Tuning a minibinder against a bacterial rRNA maturation factor

The starting design was an 83-residue helical minibinder, modelled with one loop running along a strand of a bacterial rRNA maturation factor and its fourth helix lying across the neighbouring surface.

Target sequence: MIKVNVYKQSNYPIKATKIKAVVQLVLEKNGIMSDSTVEVALVGRKKIAELAMSYLGESEQVAGEHPVLAFPDSEIDQPFIYQPGHDLYLGEIIIGYPKAVETANTSGKLVEQVVLELAEHGALHLAGIHHD

Starting binder sequence: SLREIMQLAYNEGLTAKETYDLVIDALSGILTEESKKKIKKIFEDVVNDFKIEGDDEPPGDRKLGILPLRMLQYKITKVIENQ

Backbone model:
């Protein structure tokens, strides 16, 4: 079973159940068979910038423009370890909600559609690392 | 170490309040009062920024997932390094 924890930094009007379903489907279709946990966070510009600066070494000016970041557990410099017998931790998908709004406006899509597409892309990144 | 505390908090399902108390208790010998204030603010901010959808508990009673625990570890480490 793939457990998806969804965090929202604010009251973004995106249904967590849809994000969970998209991420689960992508991972299952791409060969994730073990009991696993993924964490997904919808965050503002400042928070995604902080994560980009801390994990990627980016400058503050560019770090907040990421629409999505995906951090596979295998690529994290100091991995957070869970006990043997617990679910496998696949990693994290961080979605920049304000950038998703901007993308939706410029592309003529609904914001929820963009968020779900970003969640799919993040899940594919995690599946690519853990598929092999 | 701080990583071991965060690991324990996840494995035992500690609340945010319990995790905070454990961090302060474990690190009291090396923390300045200024650093304790910064760490309290960090806990409040991270707990509020990373609320699990559907969790109706007051902030101090919430259990923390790996992502917020990782953010706590990162931010608190910076506080200690900058003392």
């Amino acid at each position: 079973m793939i457990k998806v924890n969804v965090y929202k930094q604010s009251n973004y009007p995106i249904k967590a159940t849809k994000i969970k379903a998209v991420v689960q489907l992508v991972l299952e279709k791409n060969g994730i068979m073990s009991d696993s946990t993924v964490e997904v966070a919808l965050v503002g510009r400042k928070k995604i910038a902080e994560l980009a600066m801390s994990y990627l070494g980016e400058s503050e000016q560019v770090a907040g423009e990421h629409p999505v970041l995906a951090f596979p557990d295998s690529e994290i410099d100091q991995p957070f370890i869970y006990q043997p017998g617990h679910d496998l931790y696949l990693g994290e998908i961080i979605i920049g909600y304000p950038k998703a709004v901007e993308t939706a406006n410029t592309s003529g899509k609904l914001v929820e559609q963009v968020v779900l597409e970003l969640a799919e892309h993040g899940a594919l990144h995690l599946a690519g690392i853990h598929h092999d | 170490s701080l990583r071991e505390i965060m690991q324990l908090a996840y494995n035992e399902g500690l609340t945010a309040k319990e995790t905070y108390d454990l961090v302060i208790d474990a690190l009291s010998g090396i923390l300045t009062e200024e650093s304790k204030k910064k760490i309290k603010k960090i806990f409040e901010d991270v707990v509020n920024d990373f609320k699990i959808e559907g969790d109706d508990e007051p902030p101090g009673d919430r259990k923390l997932g790996i992502l917020p625990l990782r953010m706590l570890q990162y931010k608190i480490t910076k506080v200690i390094e900058n003392q």

All structures and binding outcomes here came from computer prediction, not from measurement.

The binder's loop, Phe50 to Glu53, lay beside target Tyr7 and Lys8. Its fourth helix set Leu67 against the target's sheet and paired Arg70 with target Asp73 and Glu92, while Gln7 in its first helix reached target Ile81 and Tyr82. Each variant was made from, and compared with, the best design so far, called the template. Mutations always refer to the binder.

The first variant was Ile52→Leu, in the loop, where isoleucine packed against target Tyr7. Predicted binding was stronger, and this became the template. Leucine kept Tyr7 and also reached target Asn5, while binder Glu53 picked up target Val6. Moving the side chain's branch away from the backbone probably let the loop fit the strand more closely.

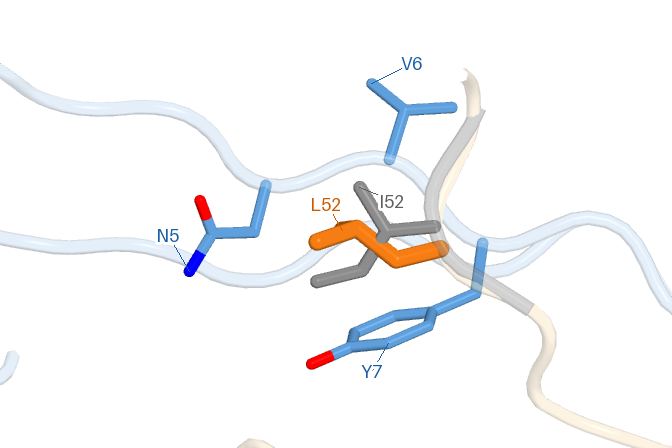
Ile52→Leu beside target Asn5, Val6 and Tyr7, with the old side chain gray, the new one orange and target residues blue. Dashes in these pictures mark polar contacts in a single prediction; the text counts only contacts that most of the models share.

Next came Arg3→Ile with Leu67→Asn. Arg3, in the first helix, hydrogen-bonded to the backbone of target Pro79, and Leu67 packed against target Glu39, Glu92 and Ile94. The pair was computed to be very unfavorable, and the binder could not be placed reliably. A polar amide may have been a poor substitute for leucine's greasy surface, though the two mutations could not be separated.

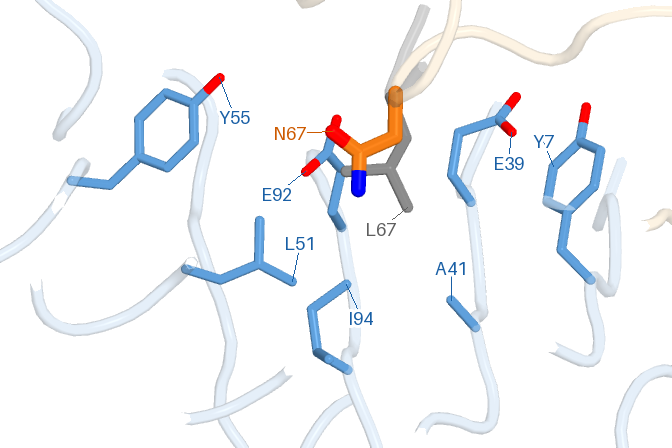
Leu67→Asn with target Glu39, Glu92 and Ile94.

Leu52→Met was combined with Met71→Asp. Leu52 touched target Asn5 and Tyr7, while Met71, in the fourth helix, rested on target Glu50 and Leu51. This variant outperformed the template in silico and replaced it. Met52 kept the same partners. Asp71 formed a salt bridge with target Lys47 and a hydrogen bond with target Tyr55, despite sitting near the like charge of Glu50. Binder Tyr10 also engaged target Gln83. The salt bridge was a plausible source of the gain, but neither mutation was tested alone.

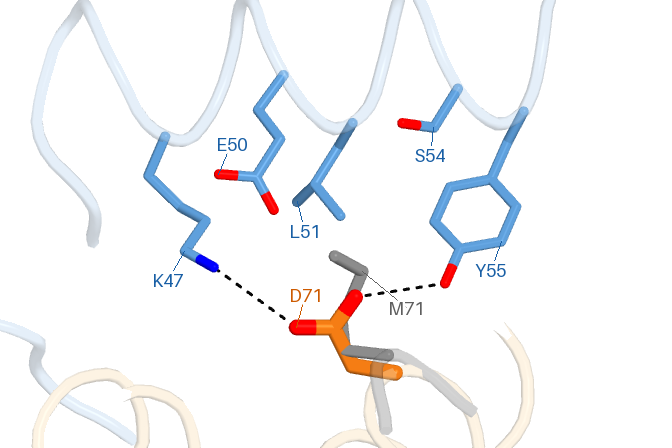
Met71→Asp among target Lys47, Glu50 and Tyr55.

Arg3→Gln changed the residue that hydrogen-bonded to the backbone of target Pro79. Predicted binding was essentially unchanged, so the template stayed. Glutamine bonded to the backbone of target Phe80 instead, suggesting that a hydrogen-bond donor served here without needing a charge.

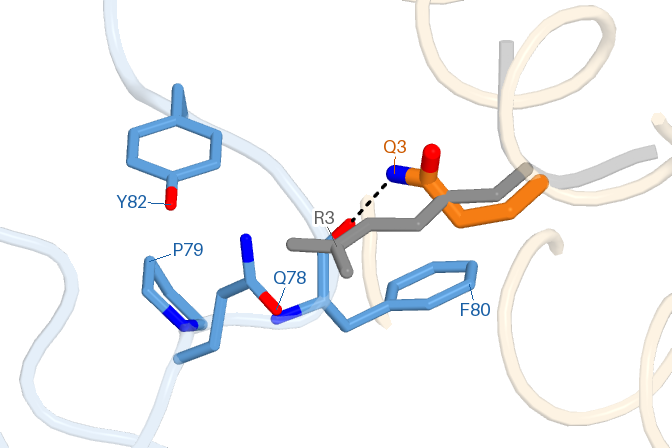
Arg3→Gln near target Pro79 and Phe80.

Leu67→His and Leu69→Phe put rings into the fourth helix, where Leu67 met target Glu39, Glu92 and Ile94 and Leu69 met target Phe80. Together they were expected to reduce affinity sharply. No dependable binding arrangement emerged, so crowding by either ring, or the polarity of histidine, remained only a guess.

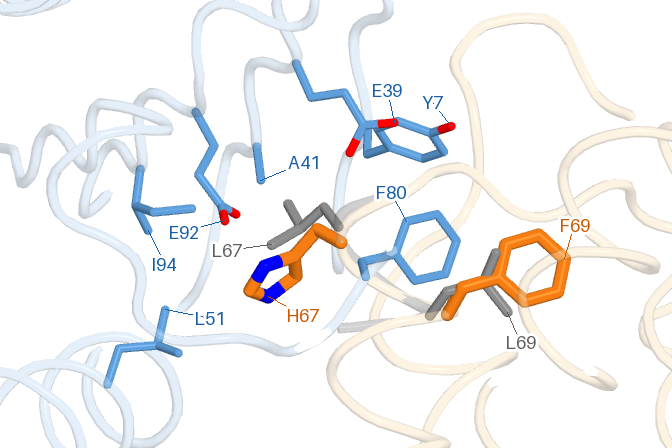
Leu67→His and Leu69→Phe with target Glu39, Phe80, Glu92 and Ile94.

Glu53→Asp came with Pro68→Arg. Glu53 made a backbone hydrogen bond with target Val6, packed against Val6, Lys8 and Ala16, and formed a salt bridge with Lys8. Pro68, in the fourth helix, sat on target Tyr7. Predicted binding was far weaker, and the binder's position was uncertain. The shorter acid may have fallen short of Lys8, or the long arginine may have fitted badly against Tyr7.

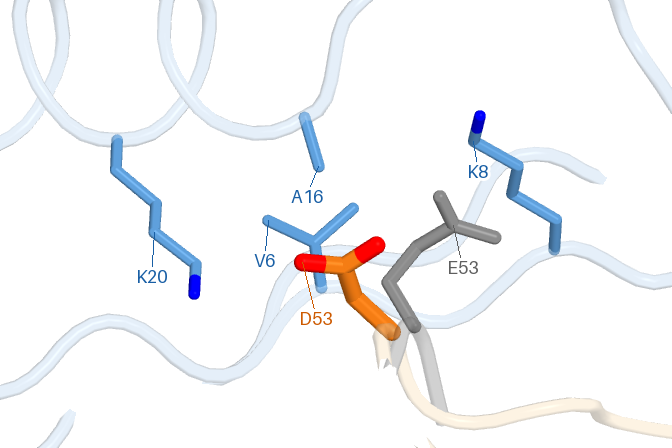
Glu53→Asp with target Val6, Lys8 and Ala16.

Lys51→Asn and Met52→Leu both lay in the loop. Lys51 paired its backbone with that of target Lys8, and Met52 touched target Asn5 and Tyr7. The combination was computed to be favorable and became the template. Asn51 kept the backbone pairing and added a side-chain hydrogen bond to the Lys8 backbone, while Leu52 held the same partners as methionine. The extra bond may have steadied the loop, though the return to leucine could also have contributed.

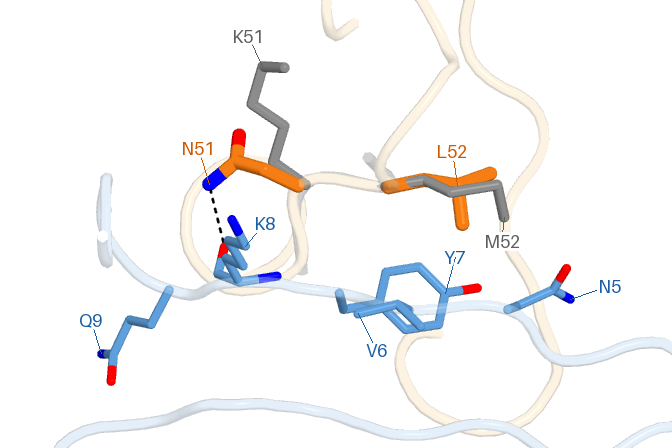
Lys51→Asn and Met52→Leu along target Asn5, Tyr7 and Lys8.

Leu67→Ser was tried alone, shrinking the side chain that packed against target Glu39, Glu92 and Ile94. It underperformed badly in silico. Serine kept the backbone bond to Glu39 and hydrogen-bonded to both glutamates, but the packing was gone. New hydrogen bonds apparently could not replace leucine's nonpolar bulk, even between two acidic residues.

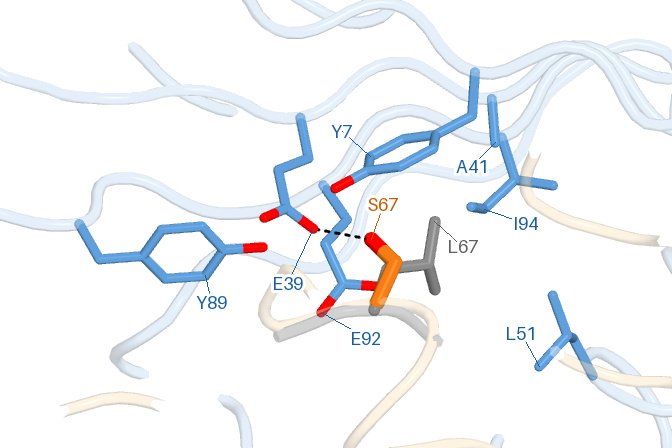
Leu67→Ser with target Glu39, Glu92 and Ile94.

Phe50→Trp and Glu53→Tyr enlarged both ends of the loop segment. Phe50 lay against target Tyr7, Ala41 and Lys47, and Glu53 held target Val6, Lys8 and Ala16. The pair was expected to reduce affinity greatly. The binder shifted: Trp50 additionally touched target Val43, while Tyr53 moved toward target Ser10 and Asn11 and took over the backbone pairing with Lys8 from binder Asn51. The salt bridge vanished, and the loop seemed to have slipped out of register.

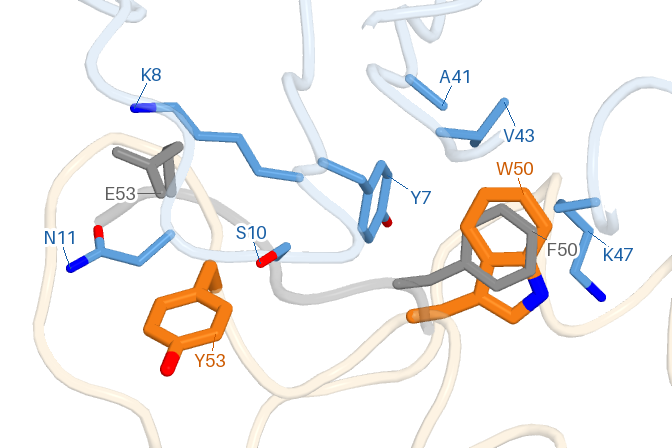
Phe50→Trp and Glu53→Tyr with target Tyr7, Lys8, Ser10, Asn11 and Val43.

Tyr74→Arg replaced a fourth-helix residue that leaned on target Ser54. The change was computed to be about neutral and was not kept. Arginine packed against and hydrogen-bonded to target Tyr55, probably an even trade of one contact for another.

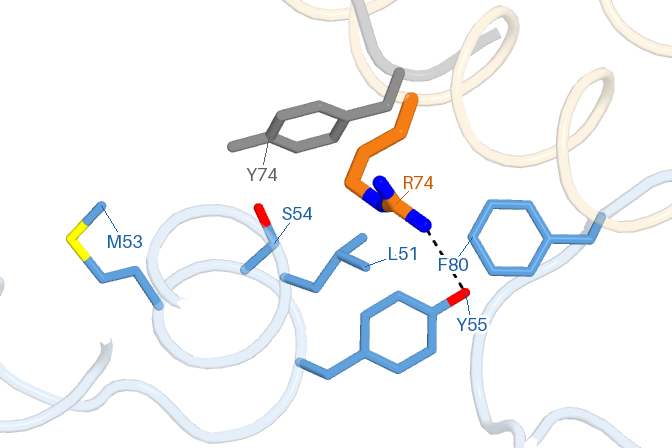
Tyr74→Arg near target Ser54 and Tyr55.

Phe50→Trp was then made by itself, at the site bounded by target Tyr7, Ala41 and Lys47. Predicted binding was much weaker. Tryptophan touched the same three residues, so the local contacts did not explain the drop. Binder Tyr10 did lose target Gln83 and Pro84, hinting that the larger ring disturbed how the rest of the binder sat.

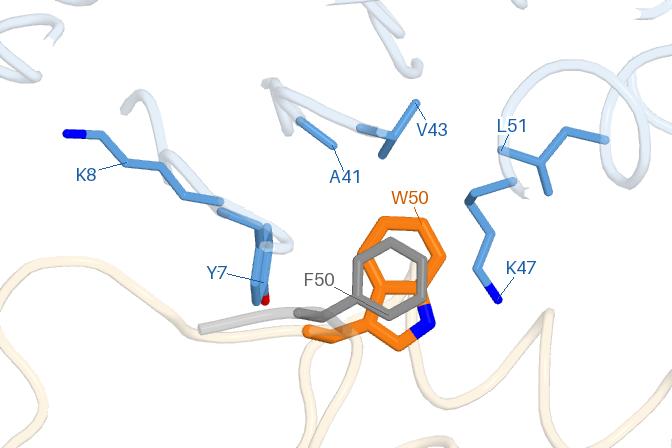
Phe50→Trp with target Tyr7, Ala41 and Lys47.

Glu53→Ala trimmed the side chain that packed against target Val6, Lys8 and Ala16 and paired with the charge of Lys8. This was computed to be strongly unfavorable. Alanine made no lasting contact, and even the backbone bond to Val6 disappeared. The glutamate side chain therefore appeared to hold this end of the loop against the strand.

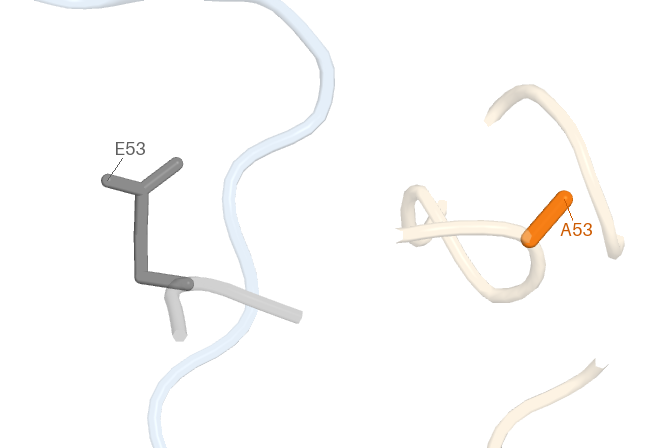
Glu53→Ala, with the old binder laid onto the new pose and no target residue close enough to draw.

Leu67→Phe was paired with Lys75→Leu. Leu67 packed against target Glu39, Glu92 and Ile94. Lys75, further along the helix, formed a salt bridge with target Glu50 while lying near target Lys47. The variant underperformed by a wide margin in silico. Phe67 kept Glu92 and Ile94 but traded its packing on Glu39 for target Leu51, and Leu75 found no stable partner. An oversized ring, the lost salt bridge or both could have been responsible.

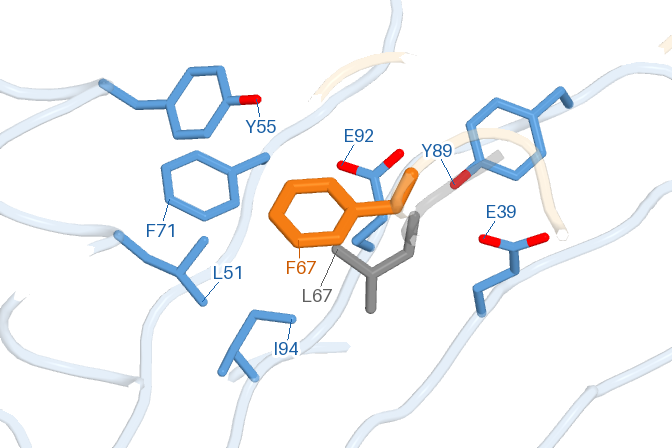
Leu67→Phe among target Glu39, Leu51, Glu92 and Ile94.

Met6→Phe altered a first-helix residue that only grazed target Ile81. Affinity was expected to stay about the same, and the template was retained. The ring packed against target Phe80, but binder Arg70 and Gln73 lost their hydrogen bonds to the Ile81 backbone, which may have cancelled any benefit.

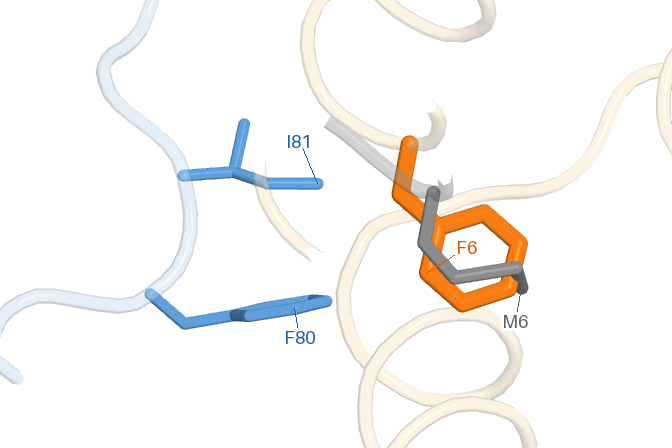
Met6→Phe beside target Phe80 and Ile81.

Asp49→Glu lengthened an acid in the third helix. Asp49 hydrogen-bonded to target Gln9 through both backbone and side chain, and formed a salt bridge with target Lys47. Predicted binding was weaker. Glutamate kept the salt bridge but lost both hydrogen bonds and approached the negative charge of target Glu50. The extra methylene probably spoiled a geometry that suited the shorter acid.

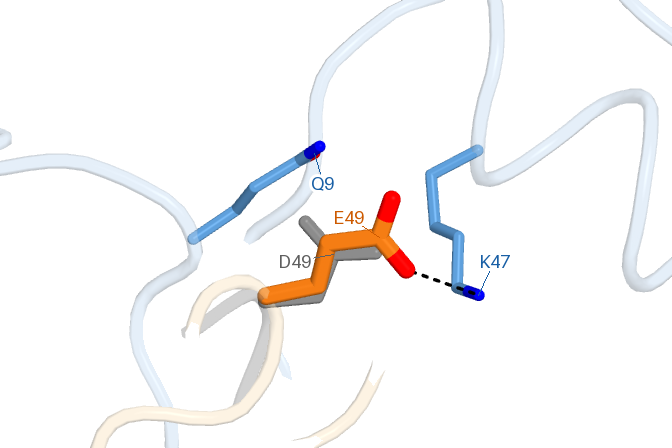
Asp49→Glu with target Gln9 and Lys47.

Leu52→Ile was combined with Glu53→Asp. Leu52 touched target Asn5 and Tyr7, and Glu53 engaged target Val6, Lys8 and Ala16. The pair was computed to be highly unfavorable. Isoleucine lost Asn5, and aspartate made no persistent contact. This fitted the earlier preference for leucine and suggested that charge without reach was insufficient at position 53, although aspartate was never tested alone.

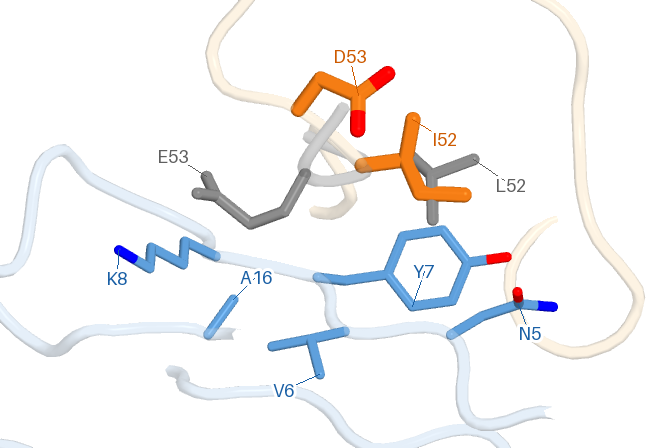
Leu52→Ile and Glu53→Asp along target Asn5, Tyr7, Lys8 and Ala16.

The best design overall carried Lys51→Asn, Ile52→Leu and Met71→Asp. Its predicted binding was far stronger than that of the starting design, and its interface was modelled with confidence.

Final binder sequence: SLREIMQLAYNEGLTAKETYDLVIDALSGILTEESKKKIKKIFEDVVNDFNLEGDDEPPGDRKLGILPLRDLQYKITKVIENQ

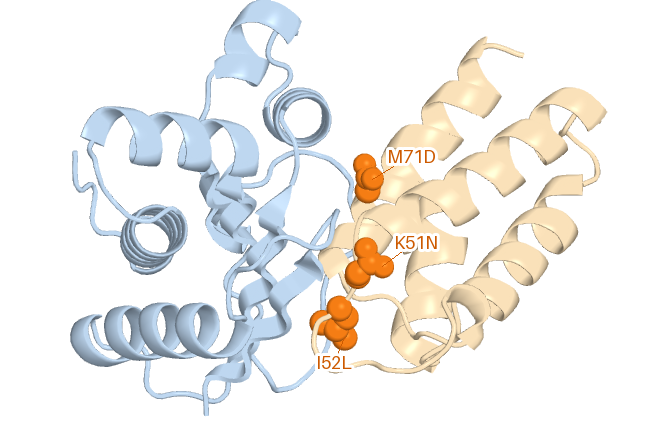
The final complex, with the target pale blue, the binder pale orange and the side chains that differ from the start as orange spheres.

The predictions favored a binder whose loop closely followed the target strand from Asn5 to Lys8 and on to Gln9. That meant a short acid at binder position 49, phenylalanine rather than tryptophan at 50, leucine rather than isoleucine at 52, and a full-length glutamate at 53 to reach target Lys8. Asparagine at 51 and aspartate at 71, the latter facing target Lys47, were also favored, though each arrived alongside another mutation.

In the fourth helix, the models favored a medium-sized aliphatic side chain at binder position 67, against target Glu39, Glu92 and Ile94, since every variant that replaced this leucine fared far worse. Binder Pro68, Arg70 and Lys75 kept their contacts in the final model, but their individual worth was not established. Positions 3, 6 and 74 each tolerated a substitution. The main things to avoid, by these predictions, were extra bulk at 50, extra length at 49, a trimmed side chain at 53, and trading leucine's packing at 67 for hydrogen bonds.